Mutations in a nanobody modelled against the toxin RelE

The starting design was a 117-residue nanobody (VHH) that sat against helices and an adjoining strand of its target, the addiction module toxin RelE from Bacillota. All structures and binding outcomes described here were predicted by computer, and none was measured. Residues are numbered sequentially along each chain, without an antibody numbering scheme.

Target sequence: MNKITFESYKRKNGHDEFIEWIQKLPKKDSAKLLRIIKETEVNGMLVAQRLKWVKKIDTNLYELRSKVGSNIQRAIYFHVVNGRYVITHGFTKKNAKTPLHEIEHAKEIRKEWYNHEN

Starting design: QVQLQESGGGLVQPGGSLRLSCAASGSILIAYAVGWYRQAPGKQREPVAISEFDGSTRYAEPVKGRFTISRDNAQNKVYLQMNSLKPEDTAVYYCWLEAILGGGSSWGQGTQVTVSS

Folding the sequences together gives this model.
Amino acid sequence: MNKITFESYKRKNGHDEFIEWIQKLPKKDSAKLLRIIKETEVNGMLVAQRLKWVKKIDTNLYELRSKVGSNIQRAIYFHVVNGRYVITHGFTKKNAKTPLHEIEHAKEIRKEWYNHEN
Amino acid sequence: QVQLQESGGGLVQPGGSLRLSCAASGSILIAYAVGWYRQAPGKQREPVAISEFDGSTRYAEPVKGRFTISRDNAQNKVYLQMNSLKPEDTAVYYCWLEAILGGGSSWGQGTQVTVSS
């Protein structure tokens, strides 16, 4: 009924930046992040928020958060409509705050996504 | 988008072995649950073996201990090793993928496995 779905943004040439990045991560890190995404779809945003799997980082920009030991991974996503969410890209966290360029990159992808919808 | 092609089916005697292979194109398998289903004549398609994205596997009870699913994400291939085959394993076997990022399911065309004396 209020089903949540994540999809990753695919450029017109077929490249999916998020999936290509995830493939390069250590196996435990990629498995953990993908599990968190799936569990968020199953359990909903309230549970994900309570478990600190997600966090708002800007207007209609959010972060999926994963950690394996000292390895910290983030995936930025935005809300489209109803239960649809689109992941823009992922990055490995090296600083306390999400770098500005990651936020700017996510905004570029979101703009591209909306342009394709129109 | 994702296209699946099965191979490795055929006729085999009871107790024999076969290895099914599925080539996936147009996707990167790491973000998929993958598996094998089968459909015997007059029956509904049923799951046989599933490999989740995290490496965990699940098997239908009749095939546990005899069948092994594996995947090669780098080569975009899924395998089903079938040992100790029985006549009741006779079916069309289908390769199956389900995207975990909103892409839905994809099916292959199927490959016939016949276990008979």
């Amino acid at each position: 009924m209020n089903k949540i779905t994540f999809e990753s943004y695919k450029r017109k040439n077929g490249h999916d930046e998020f999936i290509e990045w995830i493939q390069k991560l250590p196996k435990k890190d990629s498995a953990k992040l993908l599990r968190i995404i799936k569990e968020t779809e199953v359990n909903g945003m309230l549970v994900a928020q309570r478990l600190k799997w997600v966090k708002k980082i800007d207007t209609n920009l959010y972060e999926l958060r994963s950690k394996v030991g000292s390895n910290i991974q983030r995936a930025i996503y935005f809300h489209v409509v109803n239960g649809r969410y689109v992941i823009t890209h992922g990055f490995t966290k090296k600083n306390a705050k999400t770098p500005l360029h990651e936020i700017e990159h996510a905004k570029e992808i979101r703009k591209e996504w909306y342009n394709h919808e129109n | 988008q994702v296209q699946l092609q099965e191979s490795g089916g055929g006729l085999v005697q009871p107790g024999g072995s076969l290895r099914l292979s599925c080539a996936a194109s147009g996707s990167i398998l790491i973000a998929y649950a993958v598996g094998w289903y089968r459909q015997a004549p007059g029956k509904q398609r049923e799951p046989v073996a599933i490999s989740e994205f995290d490496g965990s596997t699940r098997y239908a009870e009749p095939v546990k201990g005899r069948f092994t699913i594996s995947r090669d994400n780098a080569q975009n291939k899924v395998y089903l090793q079938m040992n100790s085959l029985k006549p009741e394993d006779t079916a069309v076997y289908y390769c199956w993928l389900e995207a975990i990022l909103g892409g839905g399911s994809s099916w292959g065309q199927g490959t016939q496995v016949t276990v008979s004396s």

In the binder's CDR1 loop, Ile28 lay against target Ile19 and Gln23, and Ile30 against target Ile22 and Gln23. In CDR2, Phe53 covered target Leu34, Arg35 and Lys38, while Asp54 formed a salt bridge with that arginine. In CDR3, Ile100 met target Leu34, Leu101 nestled among target Phe18, Ile19 and Ile37, and Gly102 made a backbone-to-backbone hydrogen bond with target Phe6. Each variant was built on the working design, meaning the best design up to that point, and all mutations were in the binder.

With isoleucine 30 to arginine and phenylalanine 53 to leucine introduced, the working design was predicted to remain the better binder. The variant could not be placed reliably on the target. A charge beside target Ile22 or a smaller side chain over target Leu34 could each have disturbed the packing.

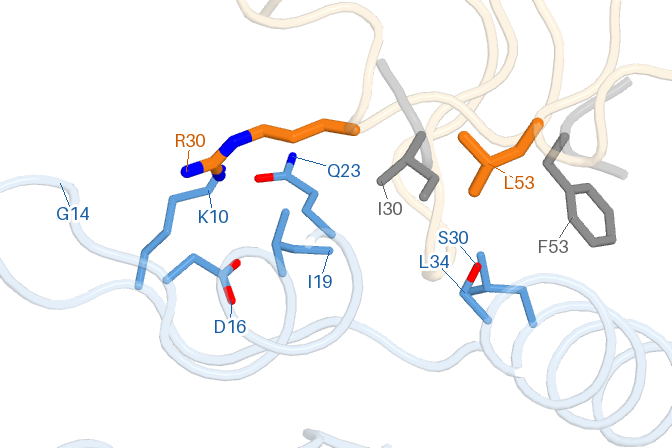
Isoleucine 30 to arginine and phenylalanine 53 to leucine, with old side chains in gray, new ones in orange and target residues, including Ile19, Gln23 and Leu34, in blue. Each close-up shows one of several predicted models, with close polar atoms joined by dashes; the text counts only contacts that most of the models share.

The binder with leucine 101 to valine was expected to bind less avidly than the working design. Its placement was uncertain, but valine is a carbon shorter and may have been unable to reach the hydrophobic patch of target Phe18, Ile19 and Ile37.

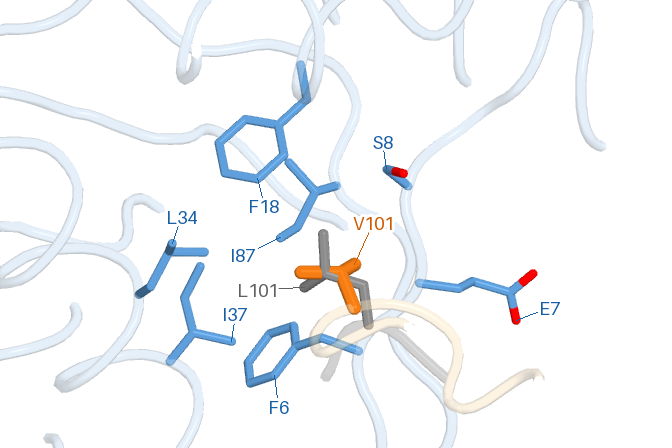
Leucine 101 to valine, with target Phe6, Phe18, Leu34 and Ile37.

The predicted affinity conferred by phenylalanine 53 to leucine and leucine 101 to histidine fell far below that of the working design. No dependable binding geometry emerged. A polar imidazole plausibly suited the patch around target Phe18 poorly, although the loss of the ring at binder position 53 may also have contributed.

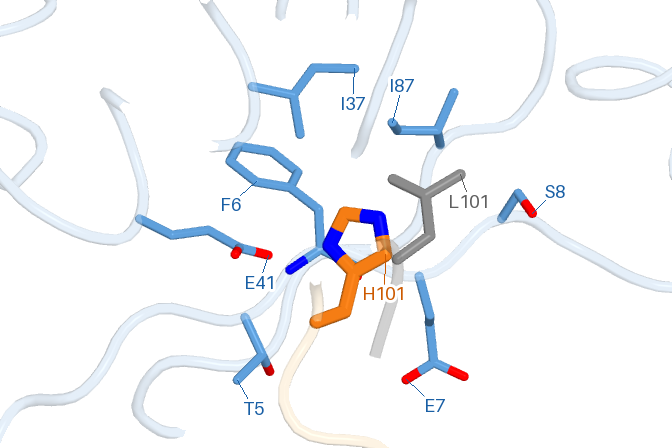
Leucine 101 to histidine, overlaid on the earlier design's pose, with target Phe6, Ile37, Glu41 and Ile87.

Against a variant combining alanine 31 to valine, isoleucine 100 to phenylalanine and leucine 101 to valine, the working design was again the better predicted binder. Binder Ala31 had only grazed target Ile19, whereas Ile100 and Leu101 had supplied hydrophobic packing. The new contacts were unresolved, and because Val101 had been unfavorable alone, little could be inferred about its companions.

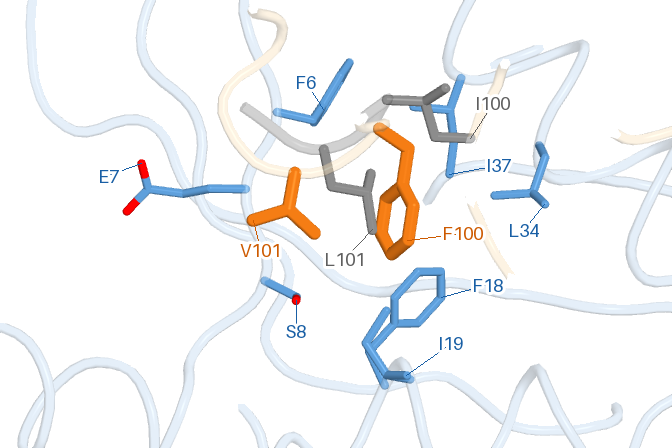
Isoleucine 100 to phenylalanine and leucine 101 to valine, with target Phe18, Ile19, Leu34 and Ile37.

The binder with isoleucine 28 to asparagine and serine 56 to isoleucine was expected to bind more avidly, and it replaced the starting sequence as the working design. Binder Asn28 stayed against target Gln23, a reasonable partner for an amide, while binder positions 28 and 101 both lost their packing with target Ile19. Position 56 made no lasting contact before or after, so the contacts did not readily explain the gain.

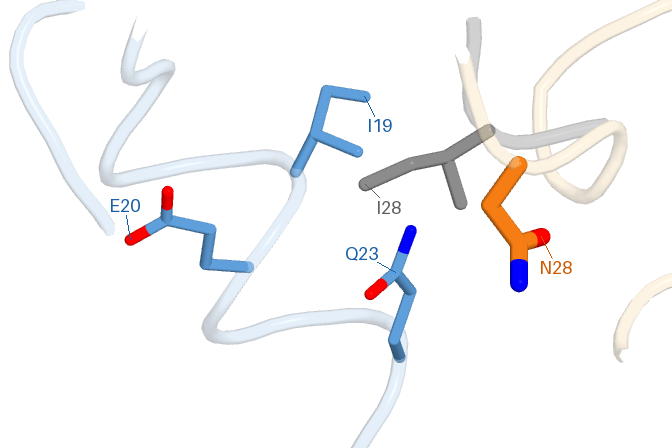
Isoleucine 28 to asparagine, with target Ile19, Glu20 and Gln23.

The computed affinity conferred by alanine 31 to leucine, alanine 33 to aspartate and phenylalanine 53 to histidine exceeded that of the working design, and all three were kept. Binder Ala31 had by then rested on target Leu34, and its replacement reached target Ile19. Binder Asp33 formed a salt bridge with target Lys38 from a previously idle position. Binder His53 preserved the ring packing on target Leu34 and Arg35, and added hydrogen bonds to the backbone of target Ala31 and to Arg35.

Elsewhere, binder Glu52 paired with target Arg35, binder Ile100 reached target Lys38, and binder Leu101 regained target Ile19, although binder Ile30 left target Ile22. A closer polar match to the basic helix was a likely benefit, but no single mutation could be credited.

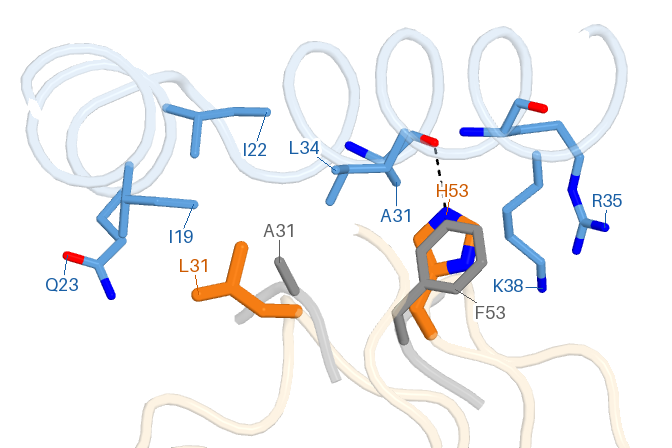
Alanine 31 to leucine and phenylalanine 53 to histidine, with target Ile19, Ala31, Leu34, Arg35 and Lys38.

When asparagine 28 to glycine was paired with histidine 53 to serine, the working design was predicted to be by far the better binder. The variant had no well-defined placement. Binder Asn28 had only brushed target Gln23, so losing the histidine's packing and hydrogen bonds seemed the likelier cause, though glycine could also have loosened CDR1.

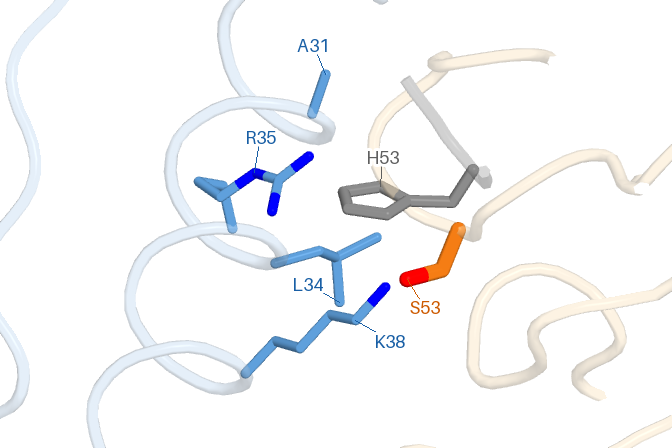
Histidine 53 to serine, with target Ala31, Leu34, Arg35 and Lys38.

The binder with aspartate 54 to leucine was expected to bind far less avidly than the working design, and it gave no trustworthy complex. Leucine resembles aspartate in shape but has no charge, which suggested that the salt bridge to target Arg35 mattered greatly.

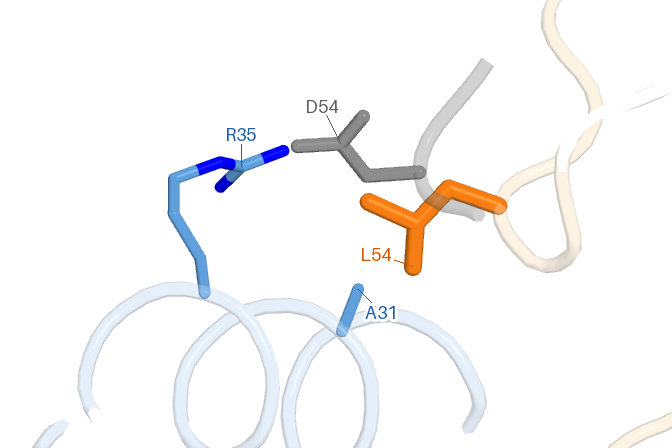
Aspartate 54 to leucine, with target Ala31 and Arg35.

The modelled affinity conferred by aspartate 33 to tryptophan trailed that of the working design. The indole merely skimmed target Arg35 and Lys38, where the aspartate had made a salt bridge to the lysine. Binder Glu98 took over that pairing and binder Ile100 lost its packing on the same lysine. Bulk was apparently a poor substitute for a well-placed charge.

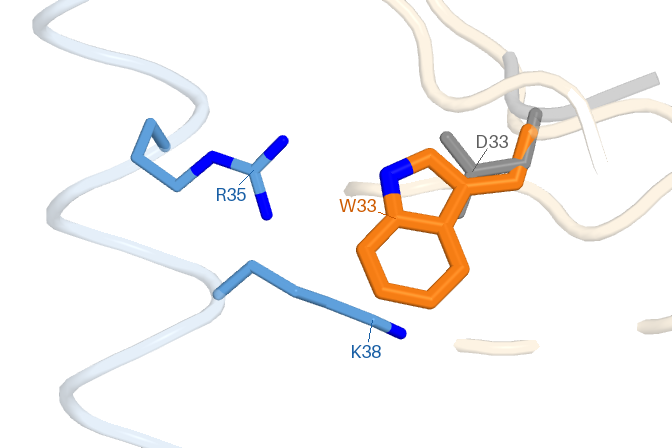
Aspartate 33 to tryptophan, with target Arg35 and Lys38.

With isoleucine 30 to phenylalanine, the working design was predicted to be outperformed, and the mutation was adopted. The isoleucine had made only glancing contact with target Ser30 and Leu34, whereas the ring lay against target Ile22, Gln23 and Leu34. Binder Leu31 also gained contact with target Leu34. The larger side chain probably spanned a space between the helices that isoleucine had left unfilled.

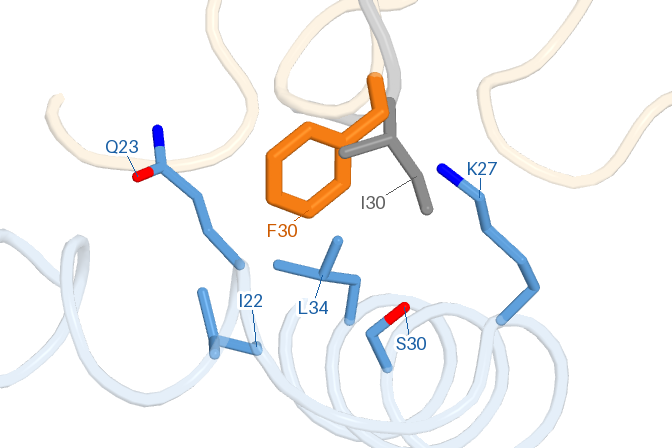
Isoleucine 30 to phenylalanine, with target Ile22, Gln23, Ser30 and Leu34.

The binder with leucine 31 to lysine and glycine 103 to valine was expected to bind much less avidly than the working design. Its contacts could not be assigned, but a charged lysine would be ill suited to the leucine's place on target Ile19 and Leu34. Binder Gly103 had no persistent contact, although valine there might have distorted CDR3.

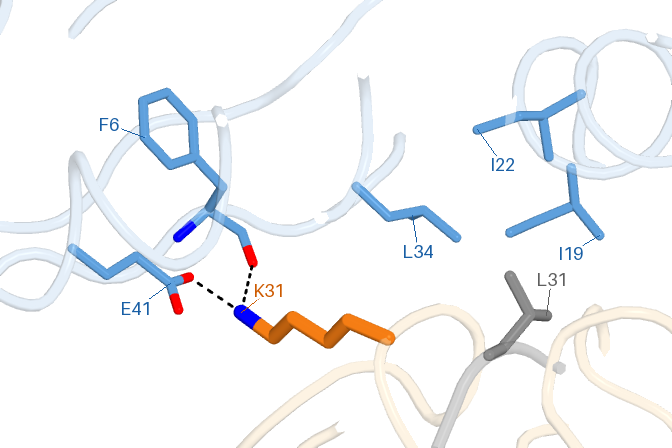
Leucine 31 to lysine, with target Ile19, Ile22 and Leu34.

The predicted affinity conferred by glutamate 52 to tyrosine lagged far behind that of the working design, and the binding mode became uncertain. Tyrosine could not reproduce the salt bridge to target Arg35, suggesting that the neighboring binder Asp54 was not enough on its own.

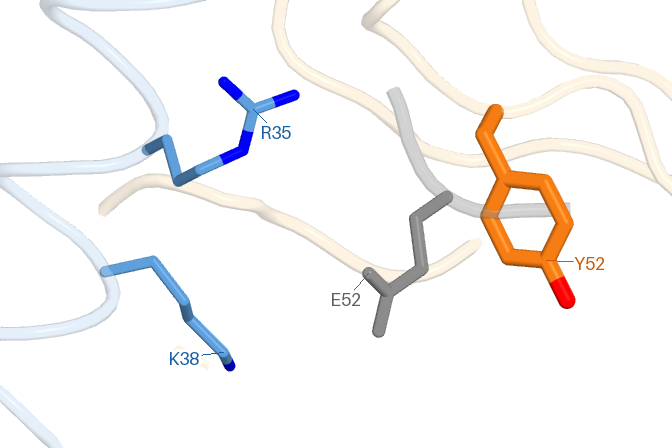
Glutamate 52 to tyrosine, with target Arg35 and Lys38.

After asparagine 28 to isoleucine, phenylalanine 30 to isoleucine and histidine 53 to asparagine, the working design remained the better binder in the prediction. Binder Ile28 packed more fully on target Gln23, but Ile30 retained only target Leu34, and binder Asn53 made a hydrogen bond to target Arg35 without the ring's packing. The binder's acids also rearranged: Asp33 switched to target Arg35, Glu52 touched that arginine without a salt bridge, and Glu98 paired with target Lys38. Binder Leu101 lost target Ile19. Removing the two rings plausibly cost more than the new contacts returned.

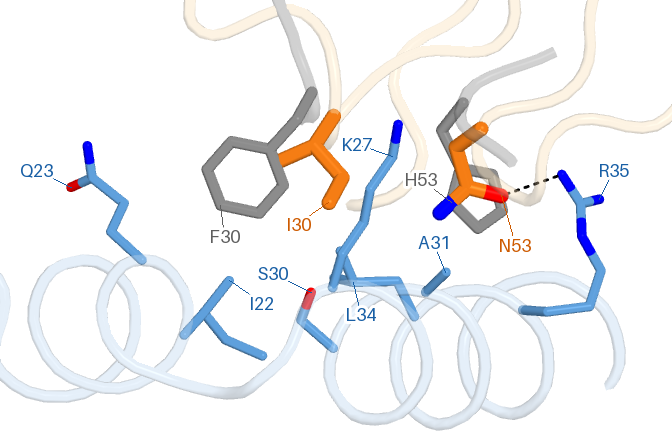
Phenylalanine 30 to isoleucine and histidine 53 to asparagine, with target Ile22, Gln23, Ala31, Leu34 and Arg35.

The binder with leucine 29 to phenylalanine and threonine 57 to alanine was expected to bind more avidly than the working design, and both mutations were carried forward. Neither position engaged the target consistently before or after. An effect on loop shape was possible, but the contacts offered no explanation.

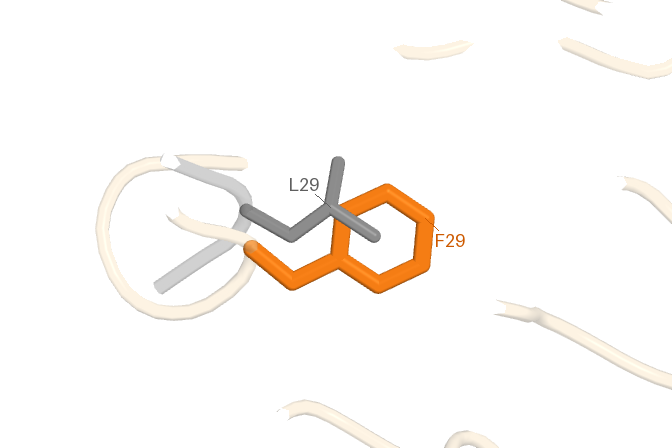
Leucine 29 to phenylalanine, with no target residue near enough to be drawn.

The computed affinity conferred by glutamate 52 to lysine and isoleucine 100 to valine fell far short of the working design's. Binder Glu52 had by then been bridging target Arg35 and Lys38, so a lysine would probably have been repelled. Valine also shortened a side chain that had rested on target Leu34 and Lys38. The complex was poorly defined, and the two effects could not be separated.

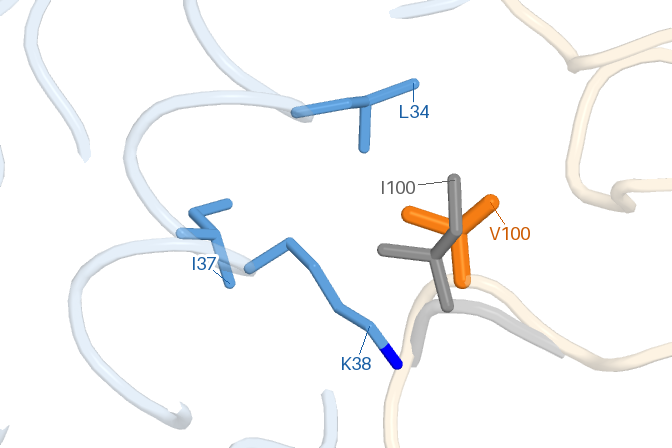
Isoleucine 100 to valine, with target Leu34, Ile37 and Lys38.

With phenylalanine 30 to leucine and isoleucine 56 to lysine introduced, the working design was predicted to be much the better binder. No reliable geometry was obtained. Leucine may have covered less of target Ile22, Gln23 and Leu34 than the ring had, and lysine put a positive charge at a position that had lightly touched target Arg35.

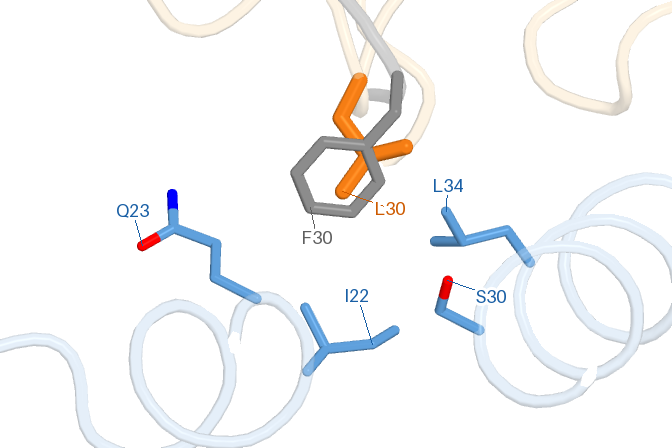
Phenylalanine 30 to leucine, with target Ile22, Gln23, Ser30 and Leu34.

The binder with valine 34 to alanine and glycine 104 to arginine was expected to bind more avidly, and it became the working design. Neither position held a stable contact with the target in either form, and binder Leu101 lost its packing on target Ile37. The contacts left this improvement unexplained.

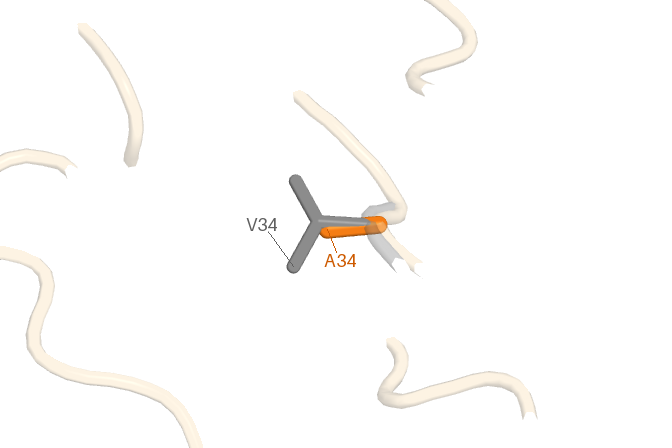
Valine 34 to alanine, with no target residue near enough to be drawn.

The predicted affinity conferred by aspartate 54 to glutamine, isoleucine 56 to tryptophan and arginine 58 to aspartate trailed that of the working design by a wide margin, and the variant could not be positioned with confidence. Binder Arg58 had lain near the like charge of target Arg35, so an acid there might have helped. Any such benefit was presumably outweighed by the loss of the salt bridge from binder Asp54, by a bulky indole beside the same target arginine, or by both.

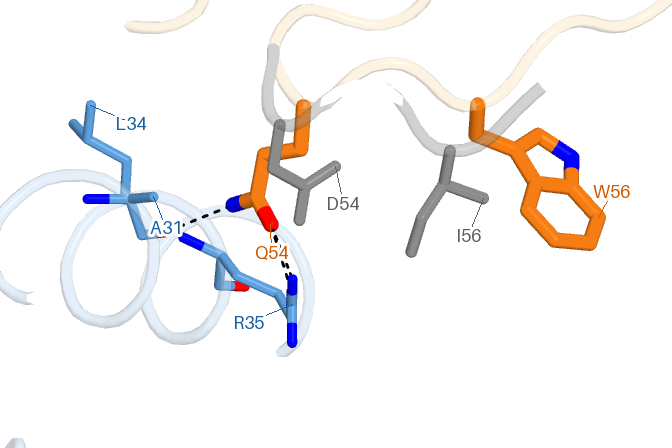
Aspartate 54 to glutamine and isoleucine 56 to tryptophan, with target Ala31, Leu34 and Arg35.

The best design overall differed from the start by Asn28, Phe29, Phe30, Leu31, Asp33, Ala34, His53, Ile56, Ala57 and Arg104. It was predicted to bind far better than the starting design, and its interface was modelled with confidence.

Final design: QVQLQESGGGLVQPGGSLRLSCAASGSNFFLYDAGWYRQAPGKQREPVAISEHDGIARYAEPVKGRFTISRDNAQNKVYLQMNSLKPEDTAVYYCWLEAILGGRSSWGQGTQVTVSS

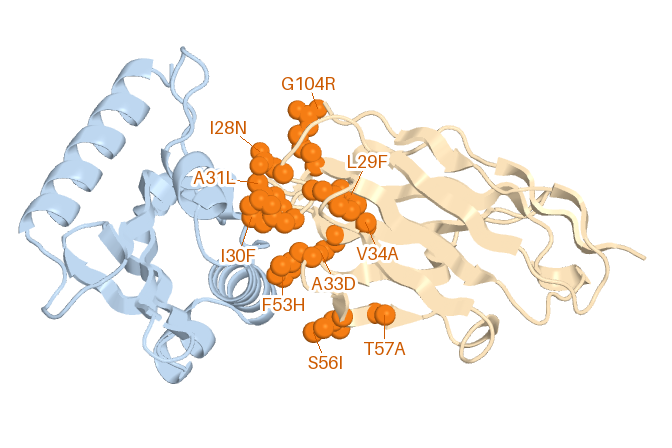
The whole final complex, with the target in pale blue, the binder in pale orange and side chains that differ from the start as orange spheres.

The predictions favored a binder that combined acids around target Arg35 and Lys38 with hydrophobic cover over target Phe18, Ile19, Ile22 and Leu34. The acids were binder Asp33, Glu52 and Asp54, each supported by a single-mutation comparison. Beside them, histidine at binder position 53 offered both ring packing and hydrogen bonds, finally to target Lys38 and the backbone of target Ala31, although it was never tested alone. The binder's hydrophobic face did best with phenylalanine at 30 and leucine at 101, and, on less direct evidence, leucine at 31 and isoleucine at 100. Hydrogen bonds from binder Asn28 to target Gln23 and from the backbone of binder Gly102 to target Phe6 completed the interface. The predictions argued against replacing any of the three acids or shortening Leu101 and, from combined mutations only, against removing the ring at 53, putting charged or polar side chains at 30, 31 or 101, or adding positive charge near target Arg35.